Designing an antibody against a VapC toxin

The target is a bacterial VapC family toxin from a type II toxin-antitoxin system.

Target sequence: MRRPPASLERRVKVCIEANEPVAMSAVVYAEIRSGIAIAGNPQRHVESFGRLRAWLPVDDWTVEAAEAYTDICAALKPTGNLIGAMDMLIAAHALALGATLVTNNEKEFGRVPGLKVENWTK

Starting antibody Fv, with each chain numbered sequentially: VH: EVQLVQSGAEVKKPGESLKISCKGSGYNFKYEWMGWVRQMPGKGLEWMGVIYPFRSNTRYSPSFQGQVTISADKSISTAYLQWSSLKASDTAMYYCARTNWGLSGGKIELYMDVWGKGTTVTVSS VL: QSVLTQPPSASGTPGQRVTISCSGSSSNIGSNYVYWYQQLPGTAPKLFIYRNDERPSGVPDRFSGSKSGTSASLAISGLRSEDEADYYCAARESSGLYAVFGTGTKVTVL

Backbone model:
């Protein structure tokens, strides 16, 4: 299985459950796929995403993720440490699963209490 | 200060049920894995299983699958270890431990960084 | 259930270096991080080494870990009387989502 293309690697955020399966949140899917569509579906990007999808299943965002989201909001909003709206949803999904979030944005996601964060570009 | 406070010693007879507890404080209990370890008298450590209290996800060692039940009540920051029918061979010290289970350096890590003081369970006729 | 093999005992005099071996297989030590726990008499275990060779805050630097192939080692340099304890290695088992402990080594300070 090949690594994601460099242009997508910076935005790929995956949840790794302690149960070994690697997956992406449906929220991450939406981010990547919409970016490709906005760019006019360039064939290079469509094919790269297709290869990623063959390797990486997508987990639906759940009511449990929504419940974890409320905890993140309560922790971050009073201190002025909110992160981007889509990133909030991604963090909530990983936290609800008890998973490690793999991202190159350690500084932003590191603000989420209890979230395990790993950076594979280091 | 992170603390794990376990319930008191138990003396039971074979066939009786039992539920022992481990209360966590000083950290975000519901978003941290909690593990259980058995130590029979004069013996080594045996990993039993873990729970993620937020969703009640559990995993067991193959040796303990179907032998015990691990559960949690996140509203009171408490994890439990439970037997429906005790055997004399269940006589042991039982530790709870906050467990780090996640990804680090591209590998799954699974280790216990904070331990309770243990609950002695004695099962005898 | 898989078990990691350790010598039952090791001993030294104060100031000596003591090493404890831990032998496993490709499915545990060979593929996964090794952890070490100290258990003082009558107390709960305490994490001393994680990720093969890292020390938590508060563990003296005279404790060091290493791993080679399917074996691992804990070294105690400058042995002190307070190091008298049982020591357990541990690793994840790749065939599942569980950990296994070593058989334990009692360190005696002479």

All structures and binding effects here are computed, so however plausible, they are predictions rather than measurements.

Q: Will the target be bound less tightly after heavy-chain N28W and G106R?

A: No, more tightly, the prediction says. In CDR-H1, N28 has no steady contact, whereas tryptophan lies against target D71, I72, A75, L95 and P113. In CDR-H3, R106 keeps glycine's backbone hydrogen bond to target E118, and adds packing against target W120 and a hydrogen bond to its backbone. Either larger side chain may help by covering unused surface. Both mutations are carried forward.

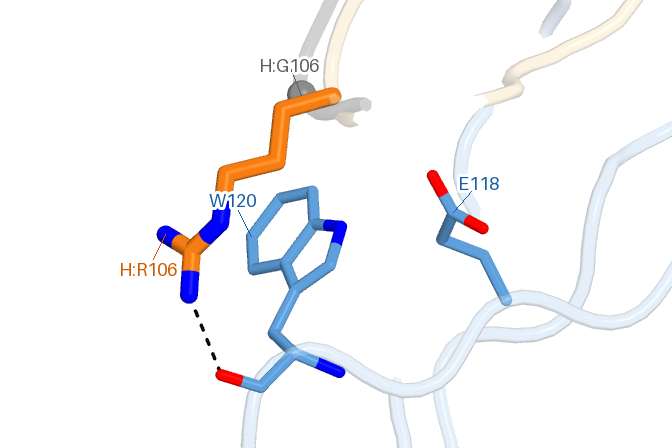
Heavy-chain G106R beside target E118 and W120, with the old side chain gray, the new one orange and target residues blue. These views use one predicted model apiece and draw its polar contacts as dashes; the text goes by what most predictions agree on, which may be fewer bonds.

Q: Do you think heavy-chain Y31S, F54M and G102S push affinity up or down?

A: Down, and far down, as modelled. In CDR-H1, Y31 touches target A68, D71 and L95 and hydrogen-bonds to D71; serine reaches only L95. In CDR-H2, methionine keeps F54's contacts with target A68 and A96 but loses E64 and E67. Stripping both rings from this helical surface probably outweighs S102's closer contact with target K116.

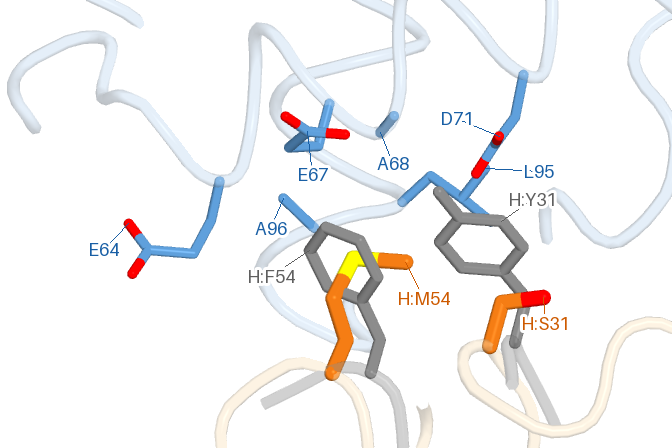
Heavy-chain F54M and Y31S with target E64, E67, A68, D71, L95 and A96.

Q: Would the variant with heavy-chain Y52R and R106Y outcompete the best design so far?

A: No, it is predicted to lose badly. In CDR-H2, arginine hydrogen-bonds to the backbone of target L95, as Y52 does, and also of A96, but gives up packing on G98. Y106 leaves target E118 and W120 for P21 and L97. The whole pose shifts, suggesting that one or both original residues help seat the antibody.

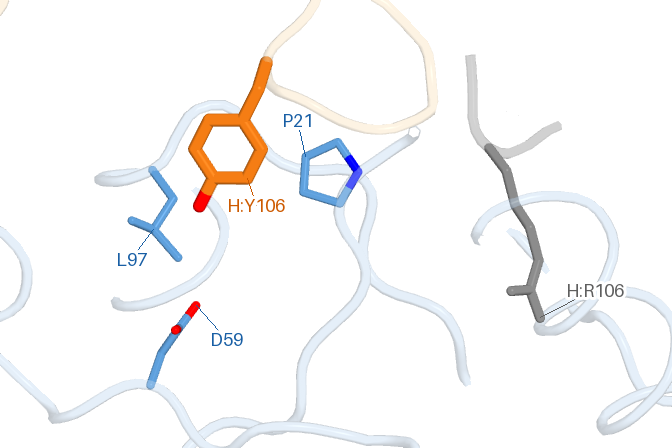
Heavy-chain R106Y with target P21, D59 and L97, the old binder laid onto the new pose.

Q: Would you expect heavy-chain K30R, R55I and I108E to help engage the target?

A: No, they are expected to hinder it. K30 in CDR-H1 forms a salt bridge with target D71, which arginine only grazes despite having the same charge. Position 55 in CDR-H2 trades target A96 for E64 and keeps L97. In CDR-H3, glutamate loses I108's packing against target A18 and N19. The lost bridge and packing are the likeliest costs.

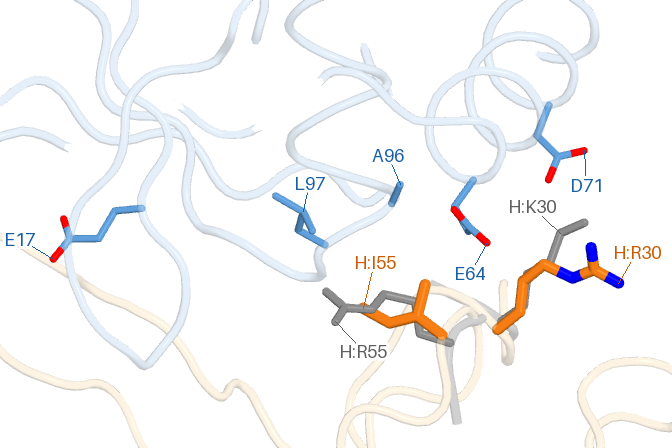
Heavy-chain R55I and K30R with target E64, D71, A96 and L97.

Q: Can you tell me whether heavy-chain W28K, W101V and R106G improve or worsen binding?

A: They worsen predicted binding. Lysine holds none of the largely nonpolar patch that W28 covers. In CDR-H3, valine only brushes target A18, where W101 packs, and G106 scarcely reaches target E118 and W120. All three give up contact, so the blame cannot be divided.

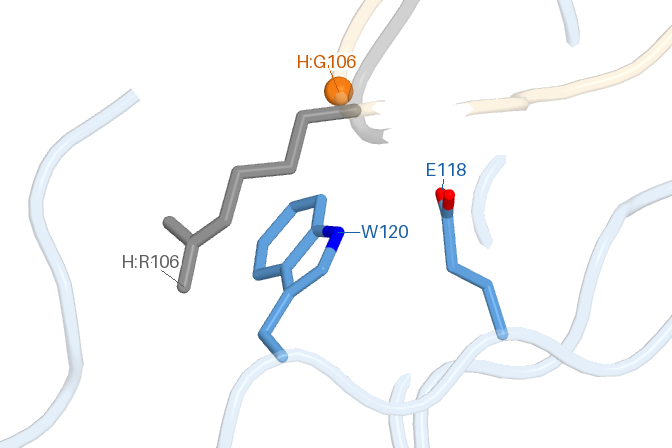
Heavy-chain R106G beside target E118 and W120.

Q: Is the variant with heavy-chain Y31W, R55P and S104G a poorer binder than the best design so far?

A: Yes, a far poorer one in the prediction. It finds no reliable pose, so its contacts cannot explain the result. Tryptophan might crowd Y31's site at target A68, D71 and L95, proline might distort CDR-H2 beside target A96 and L97, and glycine might loosen CDR-H3.

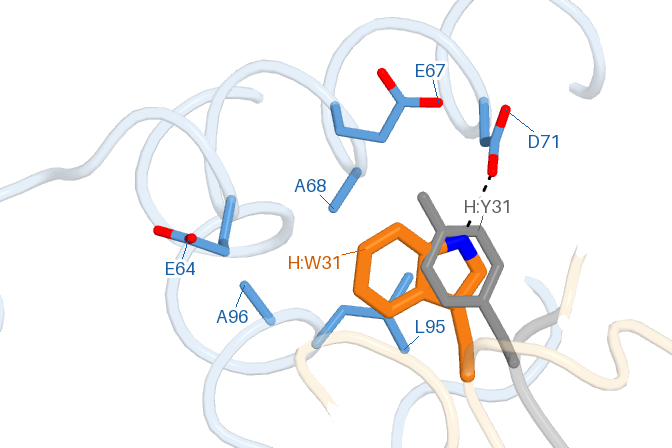
Heavy-chain Y31W with target A68, D71 and L95.

Q: Will the target be held less tightly after heavy-chain R55I and S104V with light-chain G96S?

A: No, the modelled grip is tighter. I55 again swaps target A96 for E64 while keeping L97, a natural partner for a nonpolar side chain. V104, like serine, only skims target E118, and light-chain S96 in CDR-L3 loses glycine's faint contact with target N19. The gain may be indirect: heavy-chain R59 forms a salt bridge with target E20, and heavy-chain L103 regains target W120. All three mutations stay, and R55I now looks an unlikely culprit for the earlier loss.

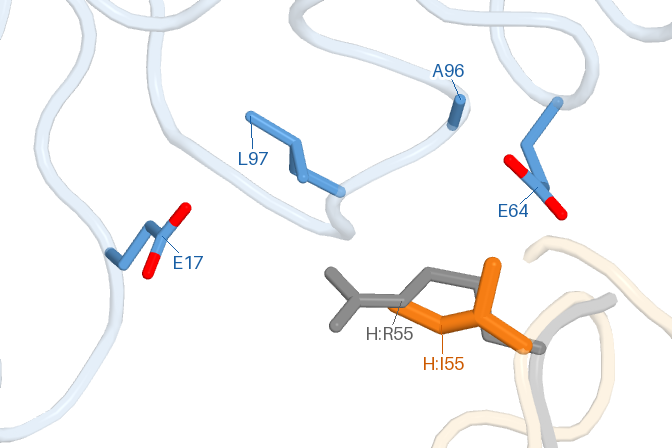
Heavy-chain R55I with target E64, A96 and L97.

Q: What is your view: do heavy-chain L103Y and light-chain S95G and L97V move affinity up or down?

A: Neither way, by the computation. In CDR-H3, tyrosine keeps L103's backbone hydrogen bond to target T100 and its packing on T100 and W120, but drops M1, I16 and E118. In CDR-L3, G95 merely brushes target N19, and position 97 has no steady contact either way. The preserved core may explain the tie, and nothing is adopted.

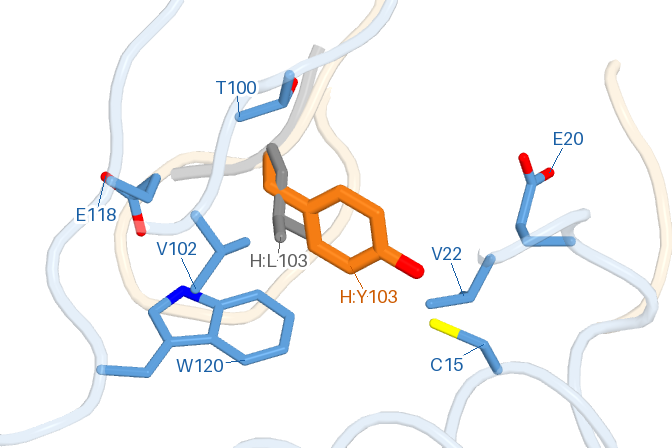
Heavy-chain L103Y with target T100, E118 and W120.

Q: Would heavy-chain W101F and G102Q let this variant outcompete the best design so far?

A: Plausibly not; they are predicted to be evenly matched. Phenylalanine keeps W101's contact with target A18 but loses N19. Q102 rests against target K116, which glycine hardly reaches, and heavy-chain E32 gains a salt bridge to that lysine. Gains and losses may cancel, and neither mutation is kept.

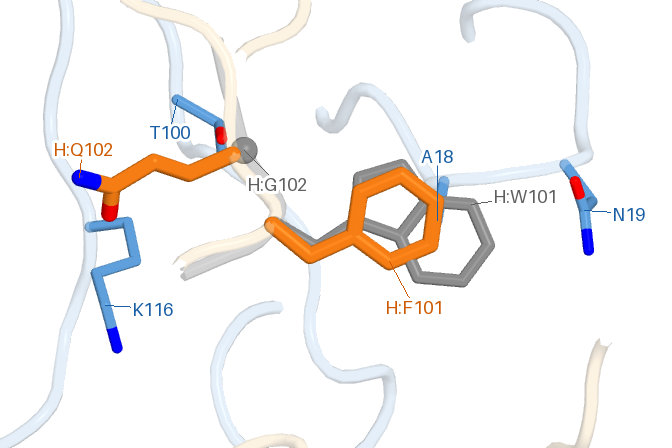
Heavy-chain W101F and G102Q with target A18, N19, T100 and K116.

Q: Should heavy-chain I55H, V104K and R106L help this binder engage the target?

A: No, modelled engagement suffers. Histidine trades I55's packing on target E64 and L97 for a hydrogen bond to the backbone of A96. K104 gains a salt bridge with target E118. Leucine removes R106's like-charge encounter with target R3 and still touches W120, but cannot supply arginine's side-chain hydrogen bonding. Heavy-chain R59 also loses target E20. The new polar contacts apparently do not cover these losses.

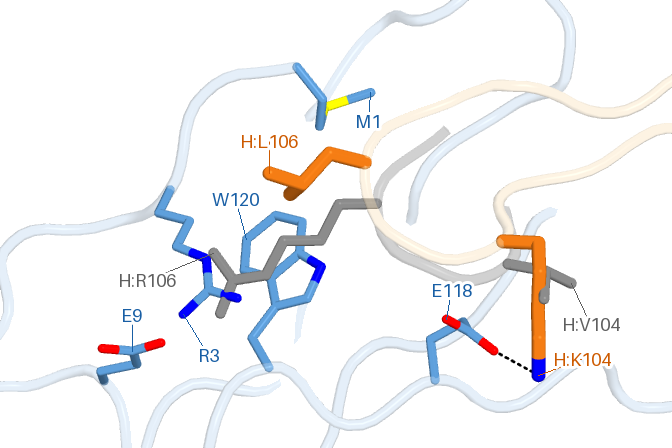
Heavy-chain R106L and V104K with target R3, E118 and W120.

Q: Do heavy-chain W33Y and G102I with light-chain R92T improve or worsen binding?

A: They are computed to worsen it. In CDR-H1, W33 only grazes target L97 and G98, while tyrosine packs on G98 and hydrogen-bonds to its backbone. I102 meets target K116, and light-chain position 92 in CDR-L3 has no steady contact before or after. These contacts do not explain the decline, though heavy-chain R59 again loses its bridge to target E20.

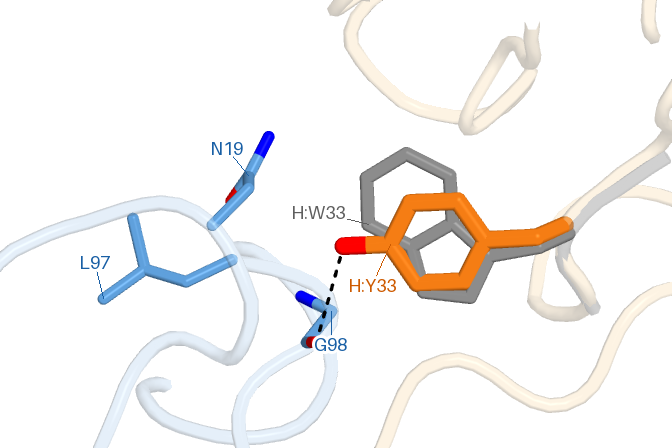
Heavy-chain W33Y with target N19, L97 and G98.

Q: Is the variant with heavy-chain W101L and L103Y and light-chain S95G a poorer binder than the best design so far?

A: No, it is predicted to be a better one. L101 keeps target A18 and releases N19. Y103 holds target I16, T100 and W120, exchanging M1 and E118 for A18. Light-chain G95 and S96 now hydrogen-bond to target N19 through their backbones. L103Y and S95G previously gave a tie alongside W101 and light-chain V97, so context matters: perhaps the smaller L101 lets CDR-L3 approach. All three are carried forward.

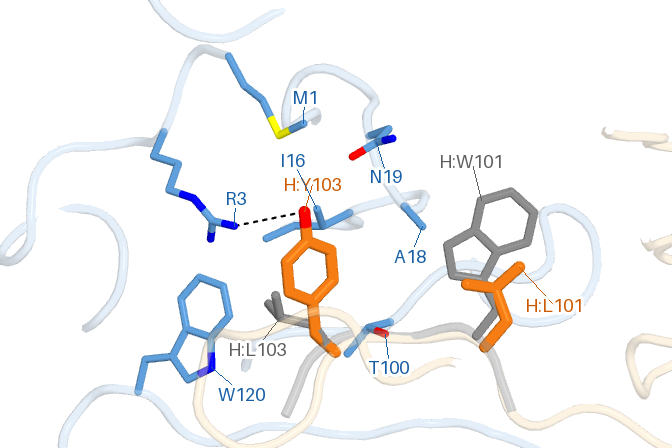
Heavy-chain L103Y and W101L with target I16, A18, N19, T100 and W120.

Q: Will binding be less tight after heavy-chain L101S and I108V?

A: Yes, less tight, as modelled. Serine hardly reaches target A18, where L101 packs, and valine keeps I108's contact with A18 but loses N19. Heavy-chain R106 also loses a salt bridge it had formed with target E9. Both side chains may be too short for this target loop.

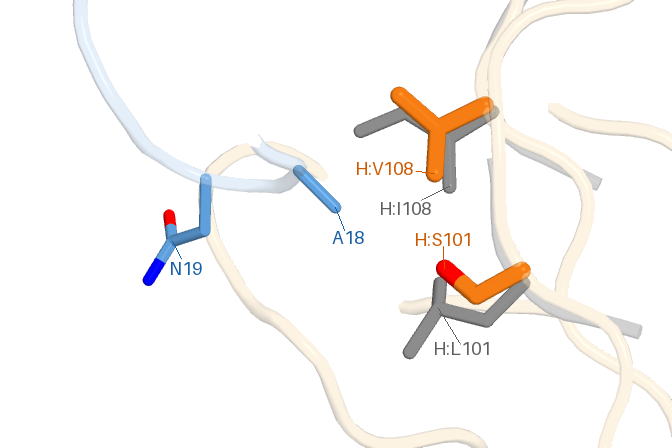
Heavy-chain I108V and L101S beside target A18 and N19.

Q: Which way would you say heavy-chain Y31S and R106Q with light-chain G95N push affinity?

A: Predicted affinity goes down. S31 again keeps only target L95. Glutamine retains target E118 and W120 and hydrogen-bonds to R3, but lacks R106's salt bridge with E9 and its bond to the W120 backbone. Light-chain N95 preserves the backbone bond to target N19, so the heavy-chain losses are the likelier cause.

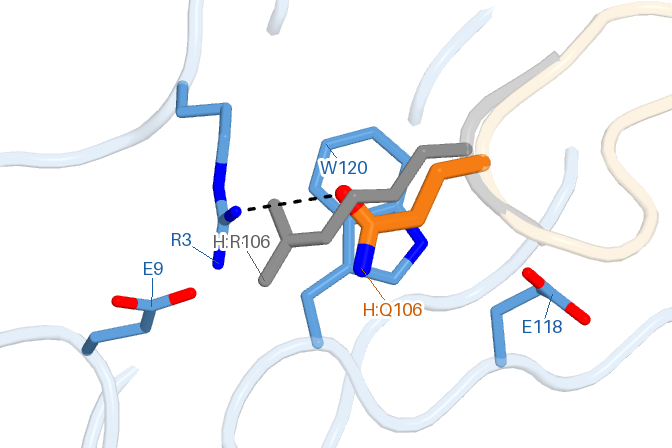
Heavy-chain R106Q with target R3, E9, E118 and W120.

Q: Could the variant with heavy-chain F54G and I55K outcompete the best design so far?

A: No, it is expected to lose. Glycine abandons F54's packing on target E64, E67, A68 and A96, just brushing E64. K55 keeps target L97 and trades E64 for a salt bridge with E17, which apparently cannot make up for the missing ring.

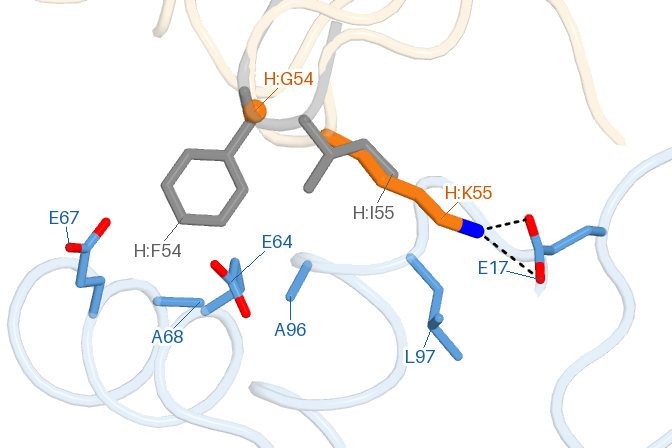
Heavy-chain I55K and F54G with target E17, E64, E67, A68, A96 and L97.

The best design overall carries heavy-chain N28W, R55I, W101L, L103Y, S104V and G106R with light-chain S95G and G96S. It is predicted to bind far better than the start, with a confidently modelled interface.

Final sequence: VH: EVQLVQSGAEVKKPGESLKISCKGSGYWFKYEWMGWVRQMPGKGLEWMGVIYPFISNTRYSPSFQGQVTISADKSISTAYLQWSSLKASDTAMYYCARTNLGYVGRKIELYMDVWGKGTTVTVSS VL: QSVLTQPPSASGTPGQRVTISCSGSSSNIGSNYVYWYQQLPGTAPKLFIYRNDERPSGVPDRFSGSKSGTSASLAISGLRSEDEADYYCAARESGSLYAVFGTGTKVTVL

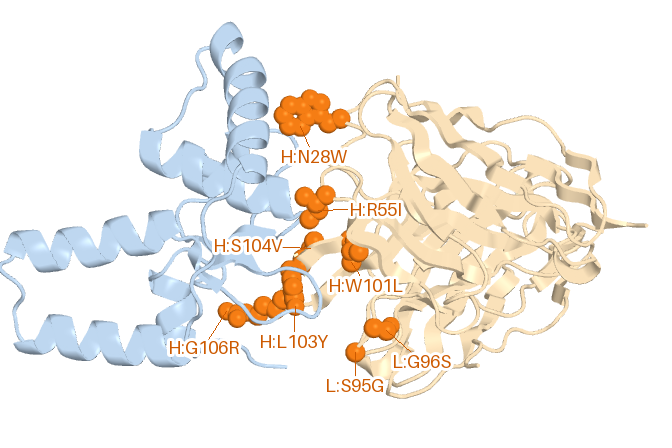
The final complex, with the target pale blue, the binder pale orange and side chains that differ from the start as orange spheres.

What does this target want from a binder? Mutations always came in groups, so individual preferences are inferences. The predictions favor aromatic heavy-chain W28, Y31, Y52 and F54 over the target surface spanning E64 to A75 and L95 to G98, with nonpolar I55 beside them. They favor heavy-chain K30 and R59 opposite target D71 and E20.

In CDR-H3, they favor tyrosine or leucine at 103 against target T100 and W120, arginine at 106 reaching target E9, E118 and W120, and sizeable nonpolar residues at 101 and 108 against target A18. The light-chain backbone at 95 and 96 supplies hydrogen bonds to target N19.

The predictions argue against replacing those four aromatics, shrinking heavy-chain 101 to valine or serine, putting a charge at 108, or giving up established packing for a new salt bridge or hydrogen bond.